Scientist: The target is a HicB-like antitoxin domain-containing protein from Exiguobacterium, and the binder is a nanobody. What surface does the nanobody cover?

Target: MQKFKYYAVITPDLEDGGFLVRFPDLENVYTEGETLLESVKHAEEVLESMLEVMIDYNDEFSPPSPVSEITIAEGESLVAVEVNVTPKGTTGDFRR

Starting nanobody: QVQLVESGGGLVQAGGSLRLSCAASGRTRSVKIVGWFRQAPGKEREIVGAIFWFNGYAYYADSVRGRVTISRDYAQNTVYLQMNSLKPEDTAVYYCAALKRDGIRALLNPDEVDYWGQGTQVTVSS

Structure prediction before any mutation:
């Protein structure tokens, strides 16, 4: 089990409604939600799941940036997301 | 709500290939993860692999790794399962499944899957 902490940026989707979630340090990790609260929950889920599968596959990914290096636009929210990842979790052998 | 319809199943000789499709309709924006499962006669349903809908990142069960590819066509709301080097052991009903959340561990419990397709039969002859 390994602990990871990344910042997510949550942006209102003014065109389609809801909220978009991105991780400045992890280009392939993003999701969305209908409300801000749901978006935070999805951010936690997608970070944990993507890190788990990338680690299992030995894919490289950037380390987290300190908050001082992260710039957000007006209207965006910055959220610290902490997850625990077990490297051989769900990707090796799925069972019911 | 979301409807999933699988297609592309059929009879194929060992060593052959098939591509299955899972077409999604309805409120498809809510779909975060699509999984492929299979169930052979007399056996438990097992995962084949899954794909994160928005970024296209896919992963696979060890039993099929290297022989299958999962991809998606975002514009058509369709996920594909390409199966190569087919063996008689791959004979099963193949199901697609969808999750409304990004928690991939939900695929470990069929009761946590939000939507199931009706399945498509794949038969691999020796």
């Amino acid at each position: 089990m390994q602990k990871f902490k990344y910042y997510a940026v949550i942006t209102p989707d003014l065109e389609d409604g809801g909220f978009l979630v991105r991780f400045p340090d992890l280009e392939n990790v993003y999701t969305e939600g209908e409300t801000l609260l749901e978006s935070v929950k999805h951010a936690e889920e997608v970070l944990e799941s993507m890190l788990e599968v990338m680690i299992d596959y030995n894919d490289e990914f950037s380390p987290p940036s300190p908050v001082s290096e992260i710039t957000i636009a007006e209207g965006e929210s910055l959220v610290a997301v902490e997850v625990n990842v077990t490297p051989k979790g769900t990707t090796g052998d799925f069972r019911r | 709500q979301v409807q999933l319809v699988e297609s592309g199943g059929g009879l194929v000789q060992a060593g052959g290939s098939l591509r299955l499709s899972c077409a999604a309709s309805g409120r498809t924006r809510s779909v975060k993860i699509v999984g492929w499962f299979r169930q052979a006669p007399g056996k438990e349903r097992e995962i084949v692999g899954a794909i994160f809908w928005f970024n296209g990142y896919a992963y696979y069960a060890d039993s099929v790794r290297g022989r299958v590819t999962i991809s998606r066509d975002y514009a058509q709301n369709t996920v594909y399962l390409q199966m190569n080097s087919l063996k008689p052991e791959d004979t099963a009903v193949y199901y697609c499944a969808a999750l409304k959340r990004d928690g991939i561990r939900a695929l470990l419990n069929p009761d946590e899957v939000d939507y199931w397709g009706q399945g498509t039969q794949v038969t691999v002859s020796s």

Colleague: Mostly helical surface, where greasy residues (Met50, Val53, Phe94) sit among acidic ones (Glu45, Glu52, Asp93). Beside it lies a strand carrying Tyr30, Thr31 and Glu32. The nanobody's CDR2 covers the greasy part and reaches Tyr30, CDR3 runs along the helices, and CDR1 brings positive charge to the acidic strand. Numbers simply count along each chain, not by an antibody scheme. Every structure and every binding outcome here is a computed estimate, untested at the bench.

Scientist: The first step is I104Q, in CDR3. What happens?

Colleague: The nanobody becomes far less likely to bind, by the model, so the parent sequence stays as it was. Ile104 rests against the target's Ser49 and makes a backbone hydrogen bond to it. Gln104 keeps only faint contact with Ser49 and Glu52, and the whole pose shifts. A polar side chain probably suits this spot poorly.

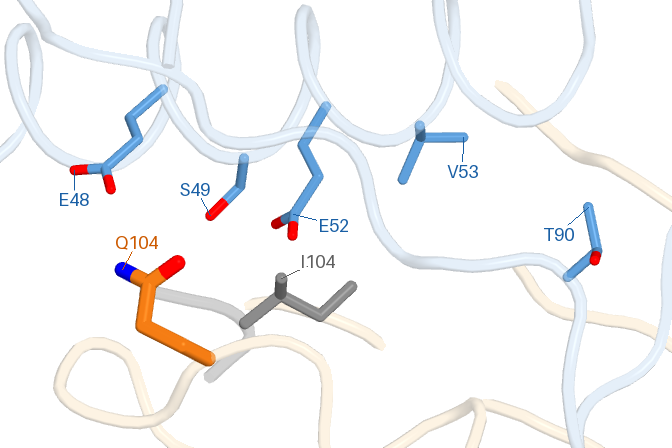
Close-up of I104Q, with the old side chain gray, the new one orange and target residues including Ser49 and Glu52 blue. Only one of the repeated predictions is pictured each time, with dashes for its possible hydrogen bonds; the text goes by what most predictions agree on, which may be fewer bonds.

Scientist: Next, two neighbors in CDR3 change together: R101F/D102E.

Colleague: That pair is predicted to impair binding, and it is not kept. Arg101 lies against the target's Glu45, whereas Phe101 moves to His42. Asp102 hydrogen-bonds to Thr31, and its backbone bonds to Glu45 and Ser49. Glu102 keeps the Thr31 and Ser49 bonds but loses the one to Glu45. That loss may matter, though this step cannot say which substitution is responsible.

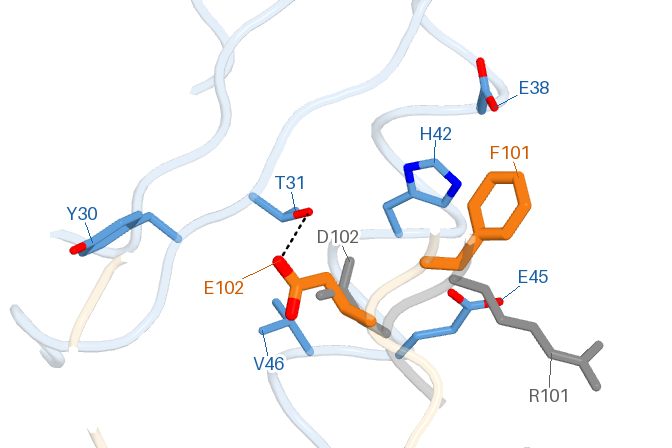
Close-up of R101F/D102E, with target residues including Thr31, His42 and Glu45.

Scientist: What does Y59I do in CDR2?

Colleague: It makes the nanobody more likely to bind, by the model, and Ile59 enters the parent sequence. Tyr59 touches the target's Val53, Tyr57, Thr91 and Phe94; Ile59 gives up only Thr91. A compact, fully greasy side chain plausibly fits better among mostly nonpolar neighbors.

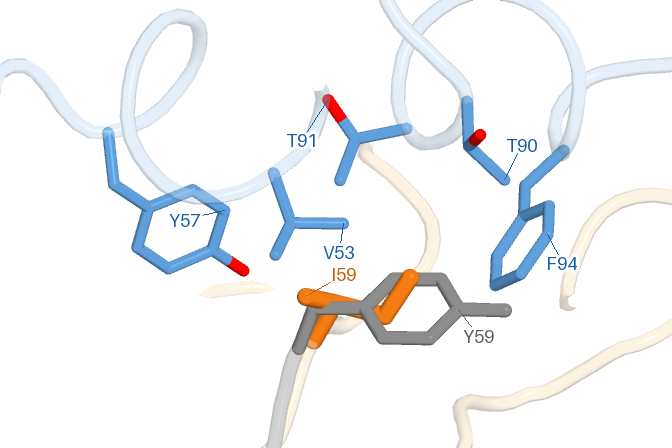
Close-up of Y59I, with target residues including Val53, Tyr57 and Phe94.

Scientist: Then F52L, also in CDR2. Both side chains are greasy.

Colleague: Even so, the prediction is much worse, and Phe52 stays. In the parent sequence it covers the target's Ser49, Met50 and Val53. With Leu52 the model cannot settle on a reliable placement, so there are no new contacts to interpret. The lost aromatic ring is a likely reason.

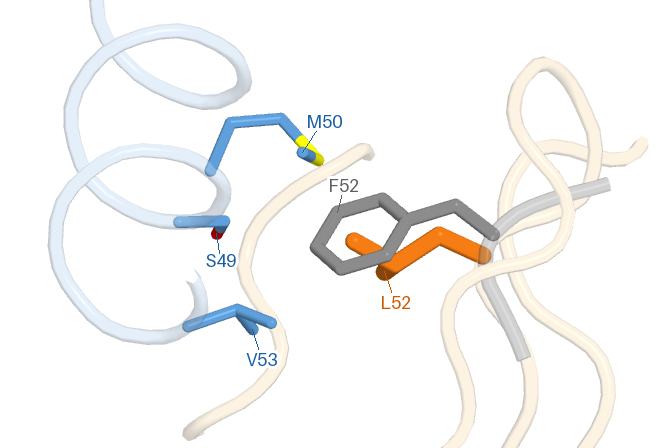
Close-up of F52L, with target residues Ser49, Met50 and Val53.

Scientist: Would a branched side chain do any better there, as in F52I?

Colleague: No: this substitution, too, is predicted to impair binding severely, and the parent sequence is unchanged. Ile52 again leaves the model without a trustworthy pose. Greasiness alone does not seem to replace the aromatic ring facing Ser49, Met50 and Val53.

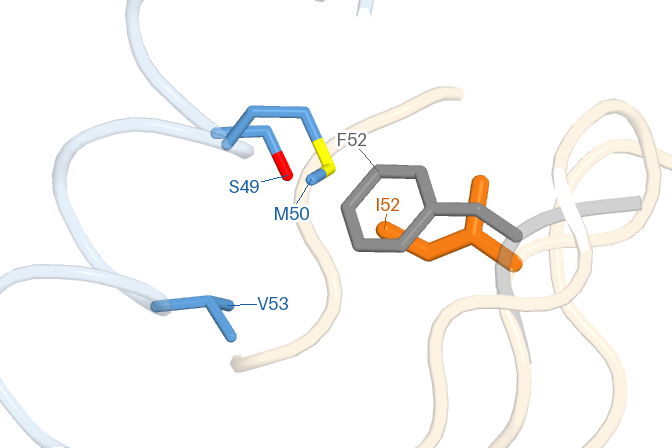
Close-up of F52I, with target residues Ser49, Met50 and Val53.

Scientist: The next step joins CDR2 and CDR3: I59V/D102T.

Colleague: Binding becomes far less likely, by the model, and neither change is carried forward. Val59 still touches the target's Val53, Tyr57 and Phe94. Thr102 keeps Val46 and the backbone bond to Ser49, but loses the hydrogen bond to Thr31 and the backbone bond to Glu45. Those losses hint at position 102, yet the two substitutions were not separated.

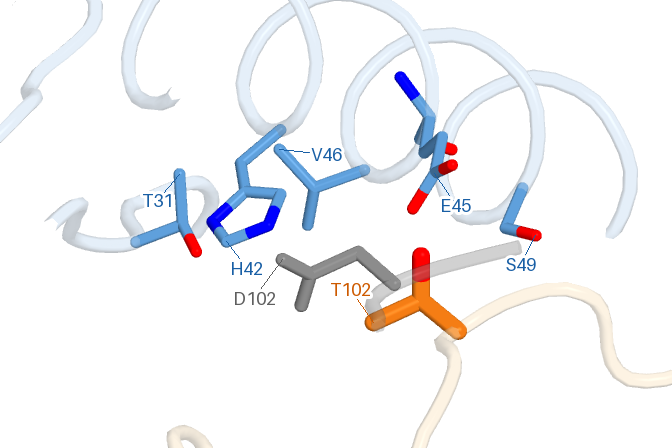
Close-up of D102T, with target residues including Thr31, Glu45, Val46 and Ser49.

Scientist: And R101S/D102E, which puts Glu102 beside a small residue?

Colleague: This pair is predicted to improve binding, so both substitutions join the parent sequence. Ser101 makes little contact with the target's Glu45, unlike Arg101. Glu102 holds the hydrogen bond to Thr31 and the backbone bonds to Glu45 and Ser49, and now also touches Thr31. The earlier pair with Phe101 fared worse, which suggests that a small residue suits 101 better than a bulky ring, though the two parents differed at position 59.

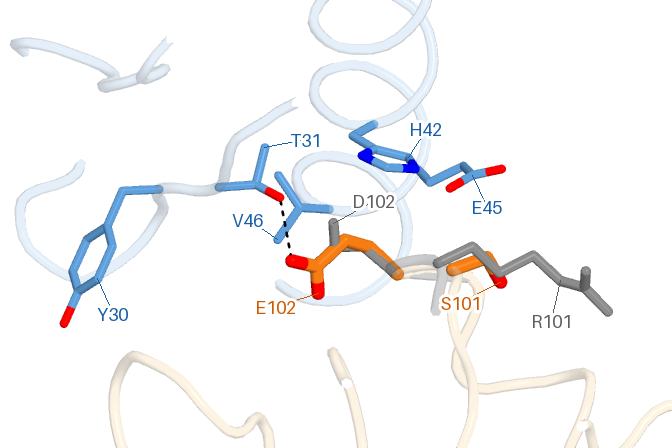
Close-up of R101S/D102E, with target residues including Thr31, Glu45 and Val46.

Scientist: What about Y57A/L108K, one change in CDR2 and one in CDR3?

Colleague: The model makes that nanobody less likely to bind, and the parent sequence stands. Tyr57 spans the target's Met50, Val53 and Met54 and hydrogen-bonds to Asp59; Ala57 reaches only Met50. Leu108 sits on Asp93 and Phe94, while Lys108 gains a salt bridge with Asp93 but leaves Phe94. The new charge pair may not repay the lost greasy contact, but the blame cannot be divided.

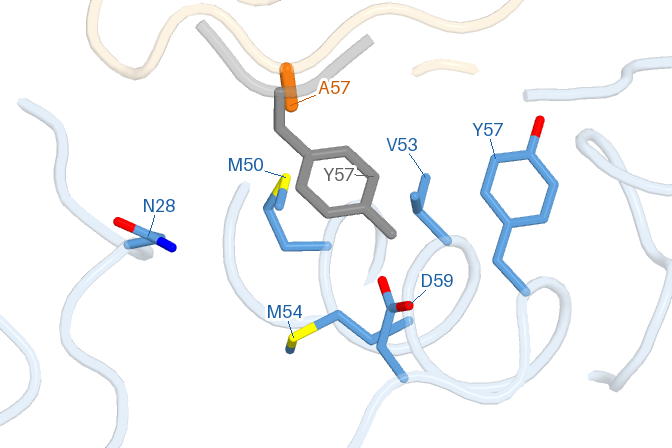
Close-up of Y57A, with target residues including Met50, Val53, Met54 and Asp59.

Scientist: Now two lysines go at once: K32S in CDR1 and K100I in CDR3.

Colleague: Together they are predicted to impair binding badly, and both lysines remain. Lys32 forms a salt bridge with the target's Glu32, and Ser32 finds no lasting partner. Lys100 has only a faint contact with His42, and Ile100 has none. Losing the charge pair is the clearest change, although the step does not isolate it.

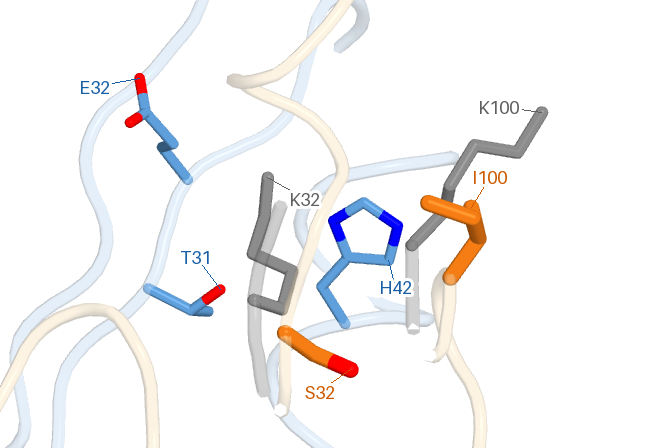
Close-up of K32S/K100I, with target residues Thr31, Glu32 and His42.

Scientist: F54L returns to CDR2. How does it fare?

Colleague: Better: the nanobody is more likely to bind, by the model, and Leu54 becomes part of the parent sequence. Phe54 lies against the target's Tyr30 and Glu32. Leu54 keeps the backbone hydrogen bond to Tyr30 and trades Glu32 for Thr31. A smaller greasy side chain, away from the charged residue, may simply be the better match.

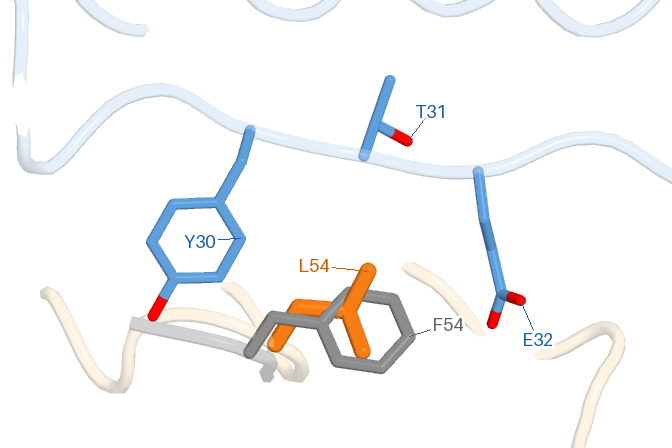
Close-up of F54L, with target residues Tyr30, Thr31 and Glu32.

Scientist: Arg105, in CDR3, looks important on paper. What does R105S do?

Colleague: Almost nothing: the prediction is about level with the parent sequence, which is retained. Arg105 has salt bridges with the target's Glu52 and Asp93, and Ser105 only grazes Thr90. Those charge pairs perhaps add little here.

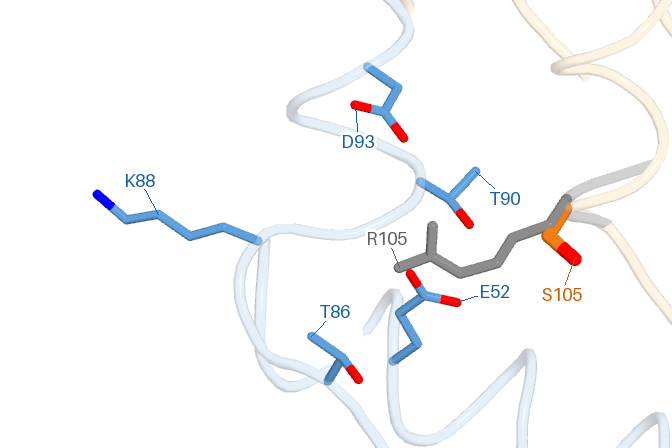
Close-up of R105S, with target residues including Glu52, Thr90 and Asp93.

Scientist: And Y57T, changed by itself this time?

Colleague: Binding is predicted to be essentially unchanged, and Tyr57 stays. Thr57 touches the target's Met50 but loses Val53, Met54 and the hydrogen bond to Asp59. Small gains nearby, with Ala50 meeting Phe94 and Phe52 meeting Val53, might compensate.

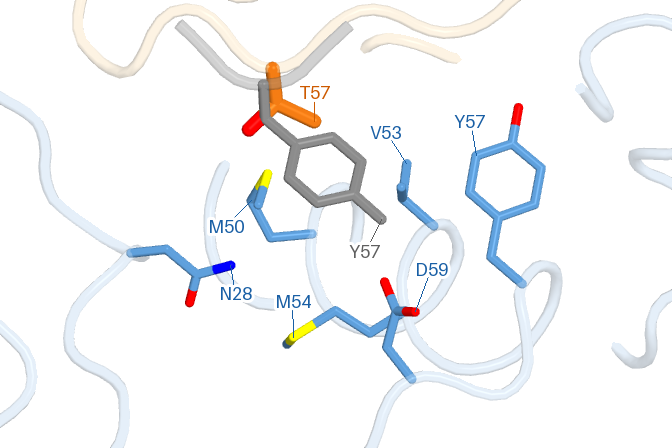
Close-up of Y57T, with target residues including Met50, Val53, Met54 and Asp59.

Scientist: Does R105D, which reverses the charge, do harm?

Colleague: Not noticeably; the model rates it about equal to the parent sequence, which again is kept. Asp105 gives up both salt bridges and sits near the target's Glu52, which is also negative. Repulsion would be the natural expectation, and the contacts do not explain why no penalty appears.

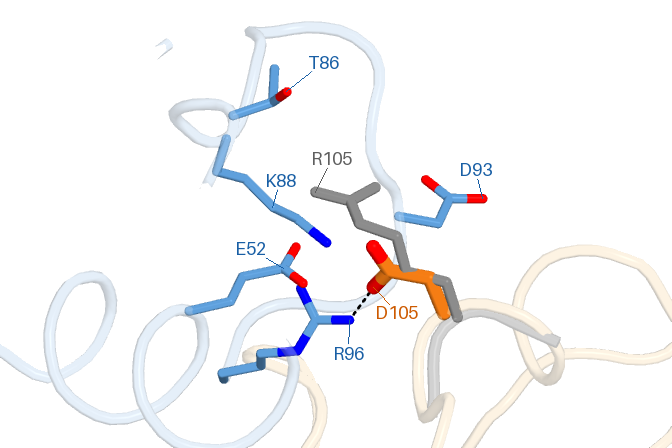
Close-up of R105D, with target residues including Glu52 and Asp93.

Scientist: F52Y keeps the ring and adds a hydroxyl. Is that acceptable?

Colleague: It is predicted to impair binding, so Phe52 remains. Tyr52 still covers the target's Ser49 and Met50 and even gains hydrogen bonds to Ser49. Meanwhile Tyr57 loses Met54 and Ile104 loses its contact with the side of Ser49. The added polar group may disturb this greasy patch more than its new bonds help.

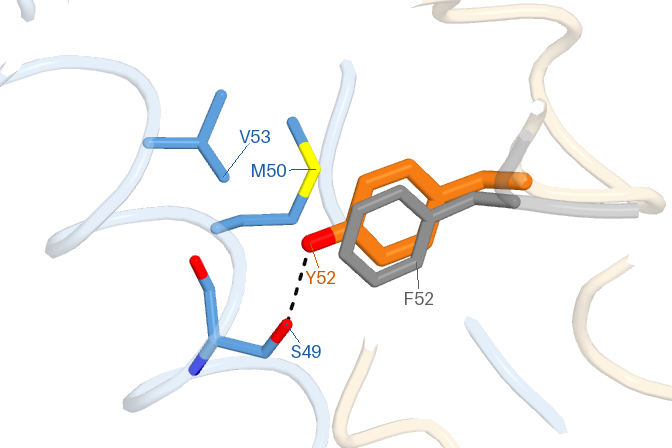
Close-up of F52Y, with target residues Ser49, Met50 and Val53.

Scientist: The next step is L54F/I104Q.

Colleague: The nanobody comes out far less likely to bind, by the model, and the parent sequence holds. Phe54 moves back from the target's Thr31 to Glu32. Gln104 hydrogen-bonds to Ser49 and Glu52 but leaves Phe94. I104Q was just as damaging alone, in the starting nanobody, so lost greasy contact probably contributes, but the pair does not divide the effect.

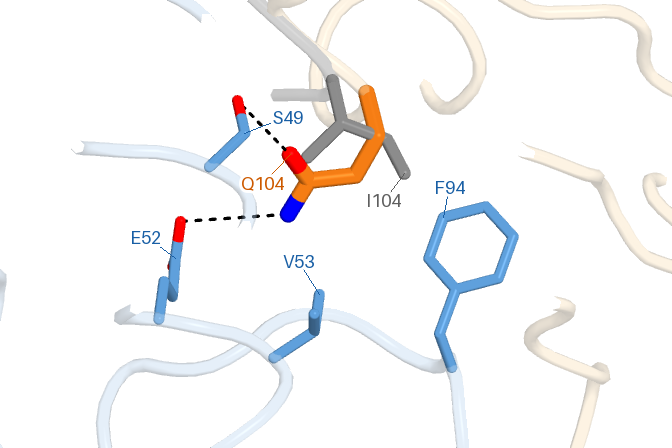
Close-up of I104Q, with target residues Ser49, Glu52, Val53 and Phe94.

Scientist: And R27L/F52Y, which links CDR1 with CDR2?

Colleague: That combination is less likely to bind, by the model, and is not adopted. Leu27 loses the salt bridge between Arg27 and the target's Glu34. Tyr52 again gains hydrogen bonds to Ser49. F52Y alone already scores worse than this same parent, so the share owed to R27L remains unknown.

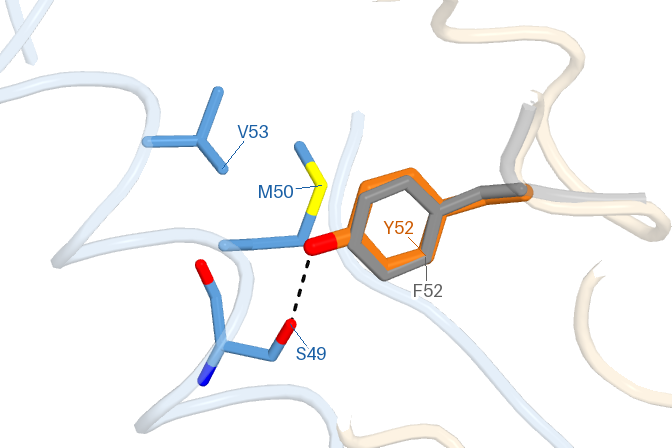
Close-up of F52Y, with target residues Ser49, Met50 and Val53.

Scientist: Which nanobody stands as the overall best?

Colleague: The parent sequence reached with F54L, which carries Y59I, R101S, D102E and F54L. It is far more likely to bind than the starting nanobody, by the model.

Final nanobody: QVQLVESGGGLVQAGGSLRLSCAASGRTRSVKIVGWFRQAPGKEREIVGAIFWLNGYAIYADSVRGRVTISRDYAQNTVYLQMNSLKPEDTAVYYCAALKSEGIRALLNPDEVDYWGQGTQVTVSS

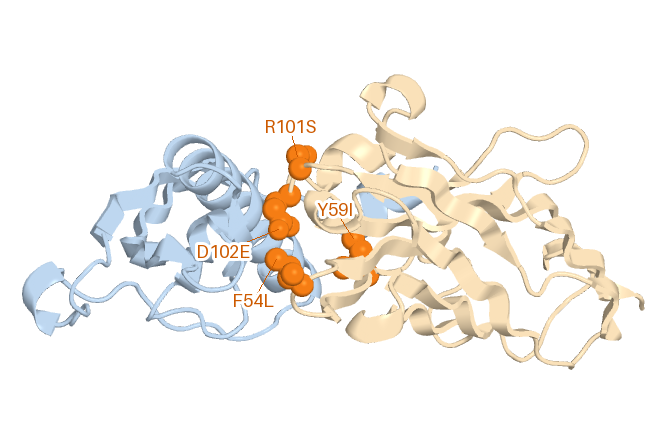
The whole final complex, target pale blue and binder pale orange, with the side chains that differ from the start as orange spheres.

Scientist: So what does this target want from a binder?

Colleague: The predictions favor a greasy core with polar and charged contacts around it. Position 52 wants phenylalanine over Ser49 and Met50: leucine, isoleucine and tyrosine all fare worse. Position 104 wants a greasy residue such as isoleucine, and glutamine is best avoided. Isoleucine at 59 and leucine at 54 are preferred to the larger aromatics they replace.

At 102, glutamate bonded to Thr31 looks favorable beside serine at 101, but not beside phenylalanine; those changes always came in pairs, so the credit is shared. Lysine at 32, facing Glu32, seems worth keeping, with the same caution.

Position 105 tolerates arginine, serine or aspartate, and 57 accepts threonine, so a visible salt bridge or hydrogen bond is no proof of importance. The main things to avoid are polar groups at 52 and 104, and the loss of the ring at 52.